Scientist: A glutamate juts from a helix of our target, a PadR family transcriptional regulator, toward the heavy-chain loops of an antibody Fv.

The target sequence is: MEPFERFKRLNTEGNLWIYILSLGKEEEICDKDIRRLIFEKFSFLPNVFLVKRVLYRLKRNEYIKIGKYKGERAYKTTEKGLRELEEMKRFCHKLLQKV

The starting Fv is: VH: EVQLQQSGPELVKPGASVKMSCKASGYNITNYYMHWVKQKPGQGLEWIGYIYPDDDEIKYNEKFKGKATLTSDKSSSTAYMELSSLTSEDSAVYYCARLAVRYYWGQGTLVTVSA VL: DIVMTQSPATLSVTPGDRVSLSCRASQSISDKLHWYRQKSHESPRLLIKYASTLESGIPSRFSGSGSGSDFTLSINSVEPEDVGVYYCQNDSNYPLTFGSGTKLEIK

Computed backbone of the complex, before any changes:
Amino acid sequence: MEPFERFKRLNTEGNLWIYILSLGKEEEICDKDIRRLIFEKFSFLPNVFLVKRVLYRLKRNEYIKIGKYKGERAYKTTEKGLRELEEMKRFCHKLLQKV
Amino acid sequence: EVQLQQSGPELVKPGASVKMSCKASGYNITNYYMHWVKQKPGQGLEWIGYIYPDDDEIKYNEKFKGKATLTSDKSSSTAYMELSSLTSEDSAVYYCARLAVRYYWGQGTLVTVSA
Amino acid sequence: DIVMTQSPATLSVTPGDRVSLSCRASQSISDKLHWYRQKSHESPRLLIKYASTLESGIPSRFSGSGSGSDFTLSINSVEPEDVGVYYCQNDSNYPLTFGSGTKLEIK
């Protein structure tokens, strides 16, 4: 695998939390719609079991809250989750300035 | 456009209580903590606490426990703070603020405690 | 509680001067330090978040530096509109705490 292809894989599916937190920052996102919305917005299709595992971890640590929206299981990103996204952006900015 | 619109000035007597409001528009109040901050005339800023309207999680600065009570009403996009047992030390401007991602402050509510 | 110590208390300058305002935390707060300006009869306005990140809409003459416990706000070329009180704010833990402020005024 070429170095850049490895980078893309690690920073799409490998950091799936970024995209899940980003989707839920403005509104509730139904669980059934997550993979479609990631494909439409970020141009990759994550594994369904990985999505479930990442949602569980994010909920457990309070980066998202899970509830119901129009009768469907849904999540929304908490302020704690939004702060985590901001920290990631700051880290990336610093790295990009050095390479 | 995000705005935090606070209720008008209050002139109150010692020992009374006052309840002020902070109405948020332009964003979903359940997405962010709402903070409250005190500023005595000509002085610095002092954090009172926050409420998270999504689940009514509250944290107070220990100094303001028993003095301030924070509540919210999601349906009206409004946060409230009640100050009890007022003394002259409570005369100040009180701000509500969103302090994450983009930062927004209300215009402040002046409370004057006078006999 | 983390004590934020600002210096100087007052800074009198001429338009065009380069100025630096100091903020020191009583313990390390990493980069979790924010800077505000408060003009007379107004609410505080965020200038810099996380020690060095310029807030959207703030002129580029403002910059921030530092990490840990020592932080600096710099204004490259002061303009008359920069008059006000500058506060630093700890965001590393609760309670959130503010410095006592530096008043910037024009000679």

How do the two meet?

Colleague: Every structure and outcome here is computed, and none is measured in an assay. Numbering runs sequentially along each chain, with H: and L: marking the binder's heavy and light chains and no prefix on target residues. Your glutamate is Glu79. The heavy chain covers it and Leu82, and reaches Lys65 and Lys76 on the strands. Both chains meet Arg83, while the light chain faces Glu86, Arg90 and Lys94 farther along the helix.

Scientist: Each round starts from the best design so far, the parent. What does H:Y33E/H:D56G do?

Colleague: H:Tyr33 lies against Glu79 and hydrogen-bonds to it through the backbone, while H:Asp56 has no steady target contact. The pair ranks far lower, with no reliable binding pose. Placing a negative charge beside Glu79 is a plausible cause, though this round cannot separate the swaps.

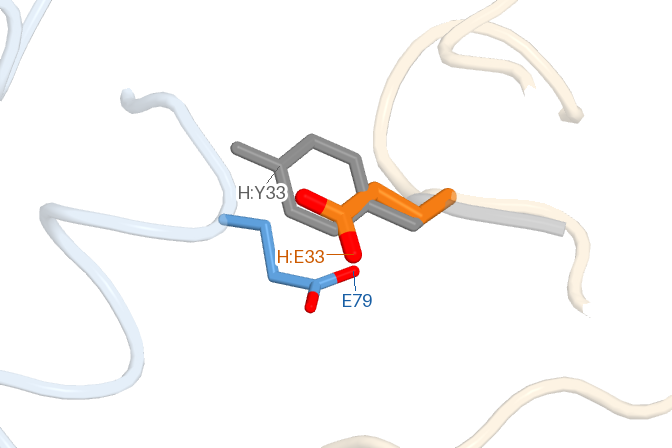
H:Y33E beside Glu79, overlaid on the parent's pose, with the old side chain gray, the new one orange and the target blue. Each close-up shows one of several predicted models, with close polar atoms joined by dashes; the discussion ignores those that don't recur across predictions.

Scientist: What about H:I58T/H:V101I?

Colleague: H:Ile58 makes no lasting contact, and H:Val101, in CDR-H3, rests on Leu82. This variant is predicted to bind more tightly and becomes the parent. H:Ile101 spans Leu82 and Glu86, and L:Tyr50 gains a hydrogen bond to Glu86, although H:Asp54 loses its salt bridge to Lys76. Isoleucine's extra carbon may fill the space better, but an indirect effect of H:Thr58 remains possible.

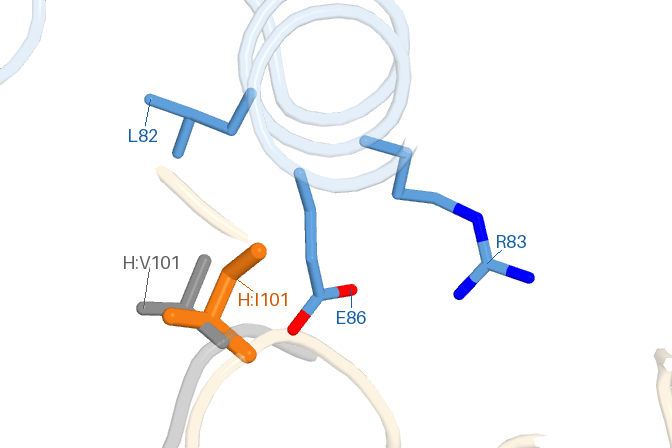
H:V101I with target Leu82, Arg83 and Glu86.

Scientist: And L:Y50Q, in CDR-L2?

Colleague: Besides bonding to Glu86, L:Tyr50 leans on Arg90. The modelled interaction gets weaker. Glutamine still touches Arg90, adds a backbone hydrogen bond to it, and bonds to Glu87 instead of Glu86. L:Thr53 also bonds to Arg90, while L:Asp31 loses its salt bridge to Lys94. The new bonds apparently cannot replace a broad ring whose hydroxyl reaches Glu86.

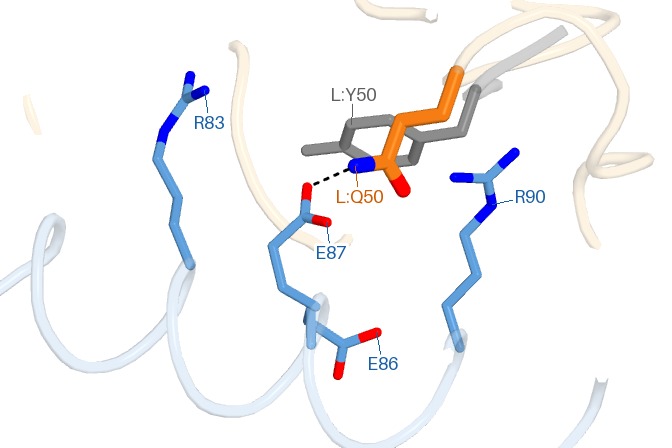
L:Y50Q among target Arg83, Glu86, Glu87 and Arg90.

Scientist: How does H:Y32N/H:D55S/H:L99N/L:Y50R fare?

Colleague: H:Tyr32 covers Glu79 and Leu82, H:Asp55 pairs with Lys65, the H:Leu99 backbone bonds to Arg83, and L:Tyr50 links Glu86 and Arg90. The calculation strongly disfavors the set and finds no dependable pose. Removing two rings and a salt bridge while putting arginine near Arg90 could all contribute.

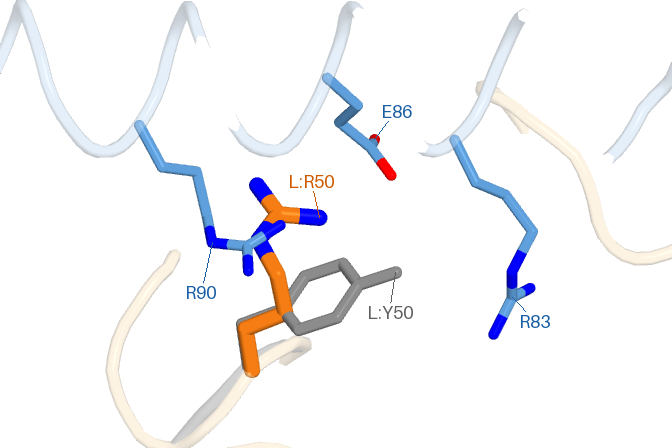
L:Y50R overlaid on the parent's pose, near Arg83, Glu86 and Arg90.

Scientist: What happens with H:Y32F/H:Y33L/H:D54G/L:D31N?

Colleague: Both tyrosines lie against Glu79, with H:Tyr32 also on Leu82. H:Asp54 only grazes Lys65, and L:Asp31 forms salt bridges with Arg90 and Lys94. Predicted binding is much weaker, and the binder's placement becomes uncertain. Neutralizing L:Asp31 or reshaping the surface against Glu79 might be responsible, but neither is isolated.

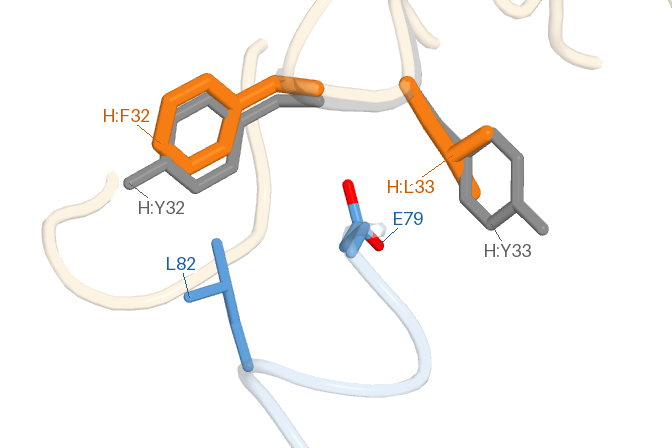
H:Y32F/H:Y33L overlaid on the parent's pose, beside Glu79 and Leu82.

Scientist: And H:N28G/H:D55S/L:K49R/L:Y50L?

Colleague: H:Asn28 brushes Lys76, H:Asp55 pairs with Lys65, the framework residue L:Lys49 pairs with Glu86, and L:Tyr50 contacts Glu86 and Arg90. This ranks far below the parent, without a trustworthy pose. Arginine preserves the positive charge, but both polar partners of Glu86 change shape at once, which may be part of the cost.

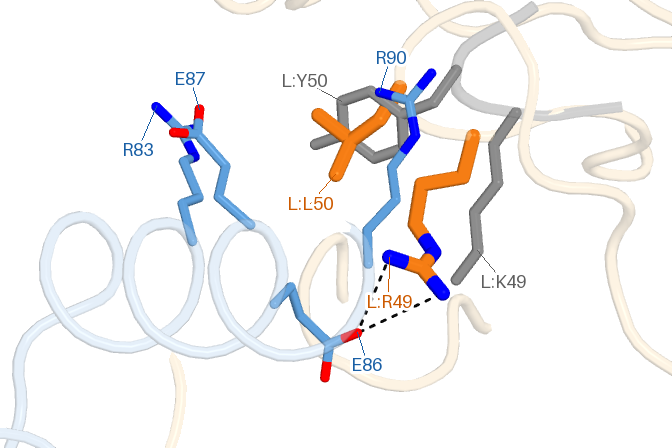
L:K49R/L:Y50L with target Arg83, Glu86, Glu87 and Arg90.

Scientist: What does H:D55Y do alone?

Colleague: It replaces the CDR-H2 aspartate that forms a salt bridge with Lys65. The variant is predicted to bind more weakly. Tyrosine lies against the lysine but has no charge to offer, which suggests that this position benefits more from charge pairing than from added surface.

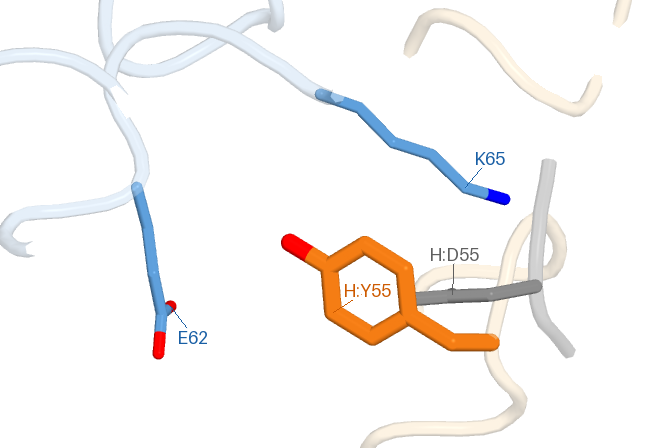
H:D55Y near target Glu62 and Lys65.

Scientist: How about L:S52D?

Colleague: L:Ser52, in CDR-L2, has no steady partner on the target. The calculation favors the swap, so it joins the parent. The aspartate forms salt bridges with Arg90 and Lys94, and L:Thr53 gains a hydrogen bond to Arg90. L:Asp31 gives up Lys94 but keeps Arg90. The likely benefit is that an unused position now complements two positive side chains one helical turn apart.

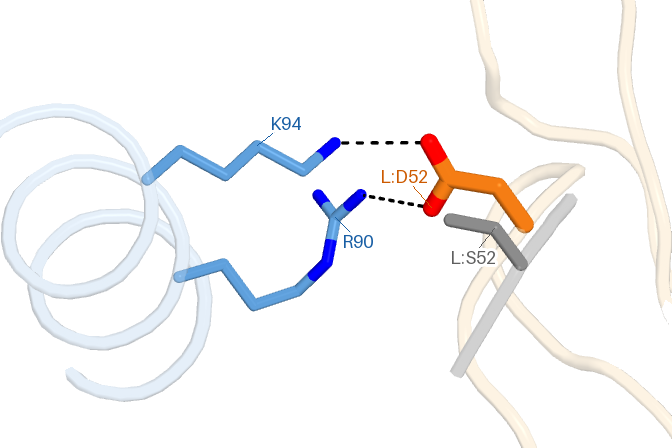
L:S52D with target Arg90 and Lys94.

Scientist: What comes of H:Y33K/L:D31Y?

Colleague: H:Tyr33 sits against Glu79, and L:Asp31, in CDR-L1, pairs with Arg90. The ranking is essentially unchanged, and the parent stays. Lysine preserves the packing and backbone bond at Glu79. L:Tyr31 hydrogen-bonds to Glu87 and lies across it and Arg90, while L:Tyr50 settles against Glu86 and Glu87. New packing may offset the lost salt bridge, or the two swaps may offset each other.

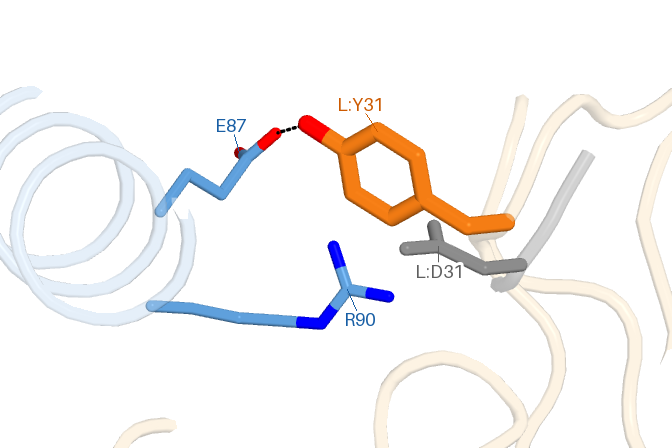
L:D31Y with target Glu87 and Arg90.

Scientist: And H:N31F/H:Y32F/H:L99I/H:A100G?

Colleague: H:Asn31 hydrogen-bonds to Lys76, H:Tyr32 covers Glu79 and Leu82, the H:Leu99 backbone bonds to Arg83, and H:Ala100 touches Glu79. The modelled interaction gets far weaker, and no convincing pose emerges. A phenylalanine side chain cannot hydrogen-bond to Lys76, and glycine may loosen CDR-H3, but their shares of the loss are unknown.

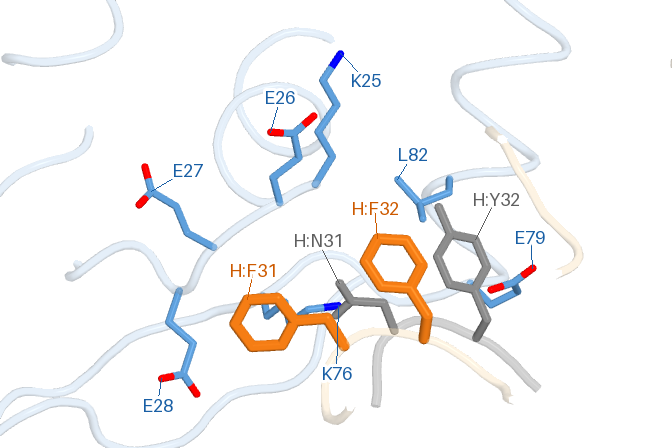
H:N31F/H:Y32F with target residues including Glu26, Lys76, Glu79 and Leu82.

Scientist: Where does H:N28S/H:Y33L/H:L99Q/H:A100V land?

Colleague: H:Asn28 skims Lys76, H:Tyr33 and H:Ala100 touch Glu79, and H:Leu99 makes its backbone bond to Arg83. The variant ranks much lower and cannot be placed with confidence. Branched side chains might fit poorly around Glu79, though there are no reliable contacts to confirm that.

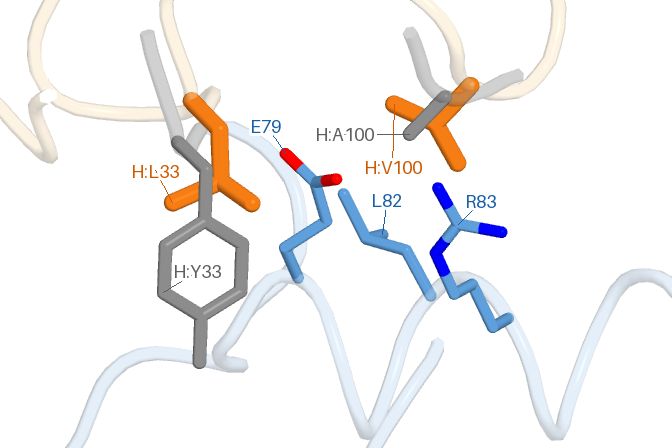
H:Y33L/H:A100V beside target Glu79, Leu82 and Arg83.

Scientist: What about H:N31S/H:Y32G/H:Y33W/L:D31F?

Colleague: In the parent, H:Asn31 bonds to Lys76, the tyrosines cover Glu79 and Leu82 between them, and L:Asp31 pairs with Arg90. The calculation disfavors this set, and the binder shifts. H:Trp33 spreads over Lys76, Thr78 and Glu79, L:Phe31 covers Glu86, Glu87 and Arg90, and H:Ser31 holds Lys76 through its backbone. H:His35 gains a bond to Glu79, and H:Glu57 pairs with Lys65.

However, H:Gly32 has no steady contact, and H:Asp54 approaches the like-charged Glu28. Hydrogen bonds vanish from H:Thr30 to Lys76, H:Tyr52 to Glu79 and H:Leu99 to Arg83. The shift seems to cost more than the new rings supply.

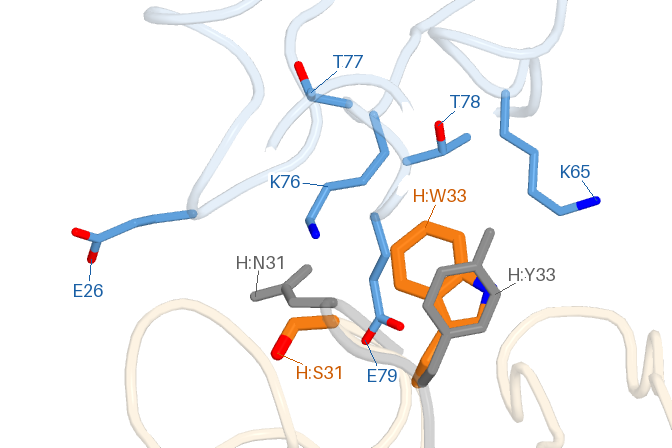
H:N31S/H:Y33W near Lys76, Thr78 and Glu79, with the parent overlaid on the variant's pose.

Scientist: What does H:D56G do by itself?

Colleague: H:Asp56 has no regular contact with the target. Predicted binding stays about level, so the swap is not kept. Glycine makes no steady contact either, although H:Ile101 now touches Arg83. This points to H:Y33E as the trouble in the first round, allowing for the different parent.

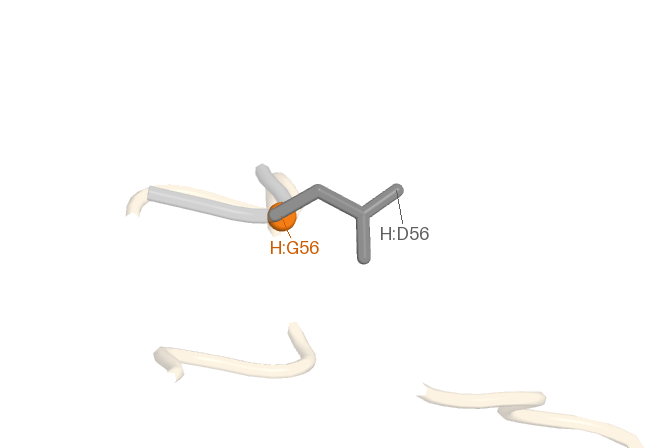
H:D56G, with no target residue near enough to draw.

Scientist: And H:Y33T by itself?

Colleague: H:Tyr33, in CDR-H1, has its packing and backbone bond at Glu79. With threonine, the design is predicted to bind far more weakly. Yet both contacts survive, and another hydrogen bond to Glu79 appears, so the contacts don't explain the drop. Perhaps a short, branched side chain fills this space less well than tyrosine or lysine.

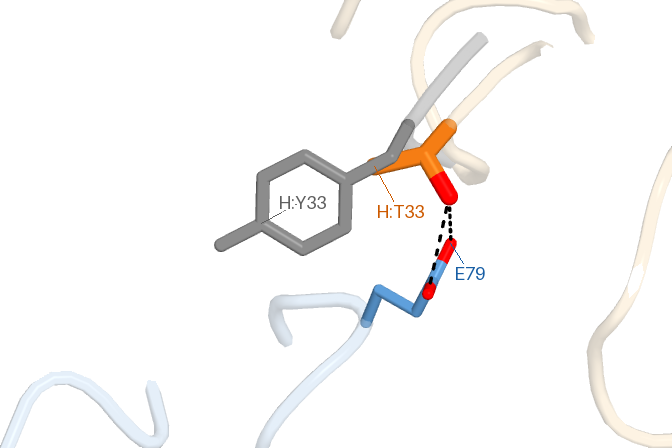
H:Y33T beside target Glu79.

Scientist: How does H:Y33K/H:D54I/H:E57Q/L:D31Y compare?

Colleague: H:Tyr33 rests on Glu79, H:Asp54 forms a salt bridge with Lys65 in this parent, H:Glu57 has no steady partner, and L:Asp31 pairs with Arg90. The modelled interaction gets stronger, and all four swaps carry forward. H:Lys33, L:Tyr31 and L:Tyr50 make the contacts seen with H:Y33K/L:D31Y. H:Ile54 lies against Lys65, as does H:Asp55, which keeps its salt bridge.

Since H:Y33K/L:D31Y alone changes little, the gain probably involves H:D54I, H:E57Q or both. Lysine has a hydrocarbon stem and a charged tip, so one nonpolar partner and one acid may suit Lys65 better than a cluster of acids.

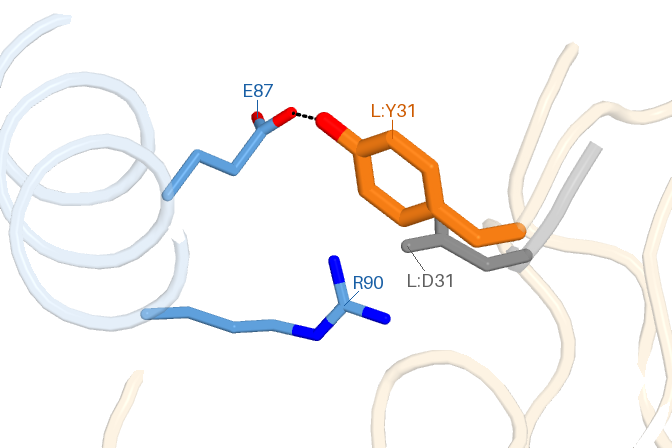
L:D31Y beside target Glu87 and Arg90.

Scientist: What about H:N28A/L:K32M/L:Y50T/L:T53A?

Colleague: H:Asn28 and L:Lys32 only graze Lys76 and Glu87, respectively. L:Tyr50 spans Glu86, Glu87 and Arg90, and L:Thr53 bonds to Arg90. The set ranks far lower, with no settled pose. Losing the ring and the neighboring hydrogen bond is a likely cause, consistent with L:Y50Q but not isolated here.

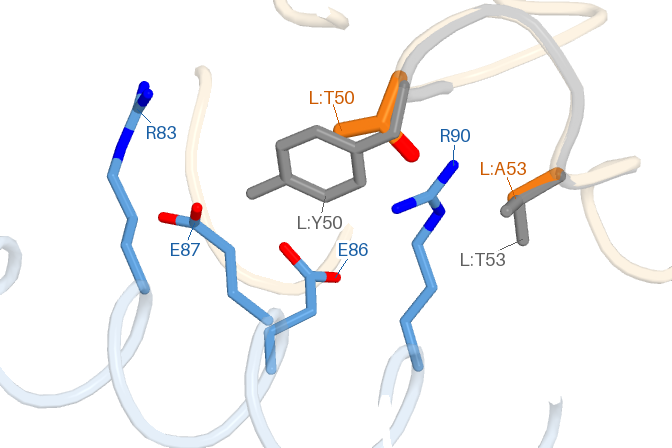
L:Y50T/L:T53A overlaid on the parent's pose, near Arg83, Glu86, Glu87 and Arg90.

Scientist: Which design ranks highest overall?

Colleague: The one carrying H:Y33K/H:D54I/H:E57Q/H:I58T/H:V101I/L:D31Y/L:S52D. It is predicted to bind far more tightly than the start, with moderate confidence in the modelled interface.

Its sequence is: VH: EVQLQQSGPELVKPGASVKMSCKASGYNITNYKMHWVKQKPGQGLEWIGYIYPIDDQTKYNEKFKGKATLTSDKSSSTAYMELSSLTSEDSAVYYCARLAIRYYWGQGTLVTVSA VL: DIVMTQSPATLSVTPGDRVSLSCRASQSISYKLHWYRQKSHESPRLLIKYADTLESGIPSRFSGSGSGSDFTLSINSVEPEDVGVYYCQNDSNYPLTFGSGTKLEIK

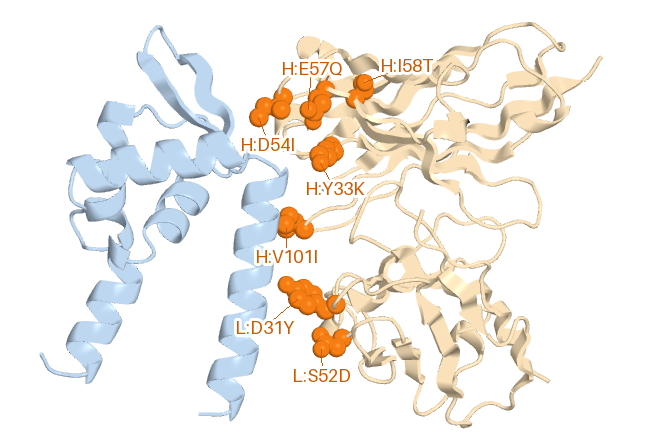
The whole final complex, with the target pale blue, the binder pale orange and side chains that differ from the start as orange spheres.

Scientist: So what does this target want from a binder?

Colleague: Along the helix, the predictions favor matched charges combined with broad packing. L:Asp52 meets Arg90 and Lys94, and L:Tyr50 lays a ring across Glu86, Glu87 and Arg90, with tyrosine also accepted at L:31. L:Lys49 pairs with Glu86 and L:Asp91 with Arg83, though neither is tested alone.

Around Glu79 and Leu82, the favored designs have aromatic H:Tyr32, small H:Ala100, hydrophobic H:Ile101, and tyrosine or lysine at H:33. On the strands, polar H:Thr30 and H:Asn31 hold Lys76, while Lys65 is best served by an acid at H:55, with nonpolar H:Ile54 alongside.

The predictions argue against threonine, and probably glutamate, at H:33, against losing the charge at H:55 or the ring at L:50, and against assuming that an extra hydrogen bond will make up for a changed fit.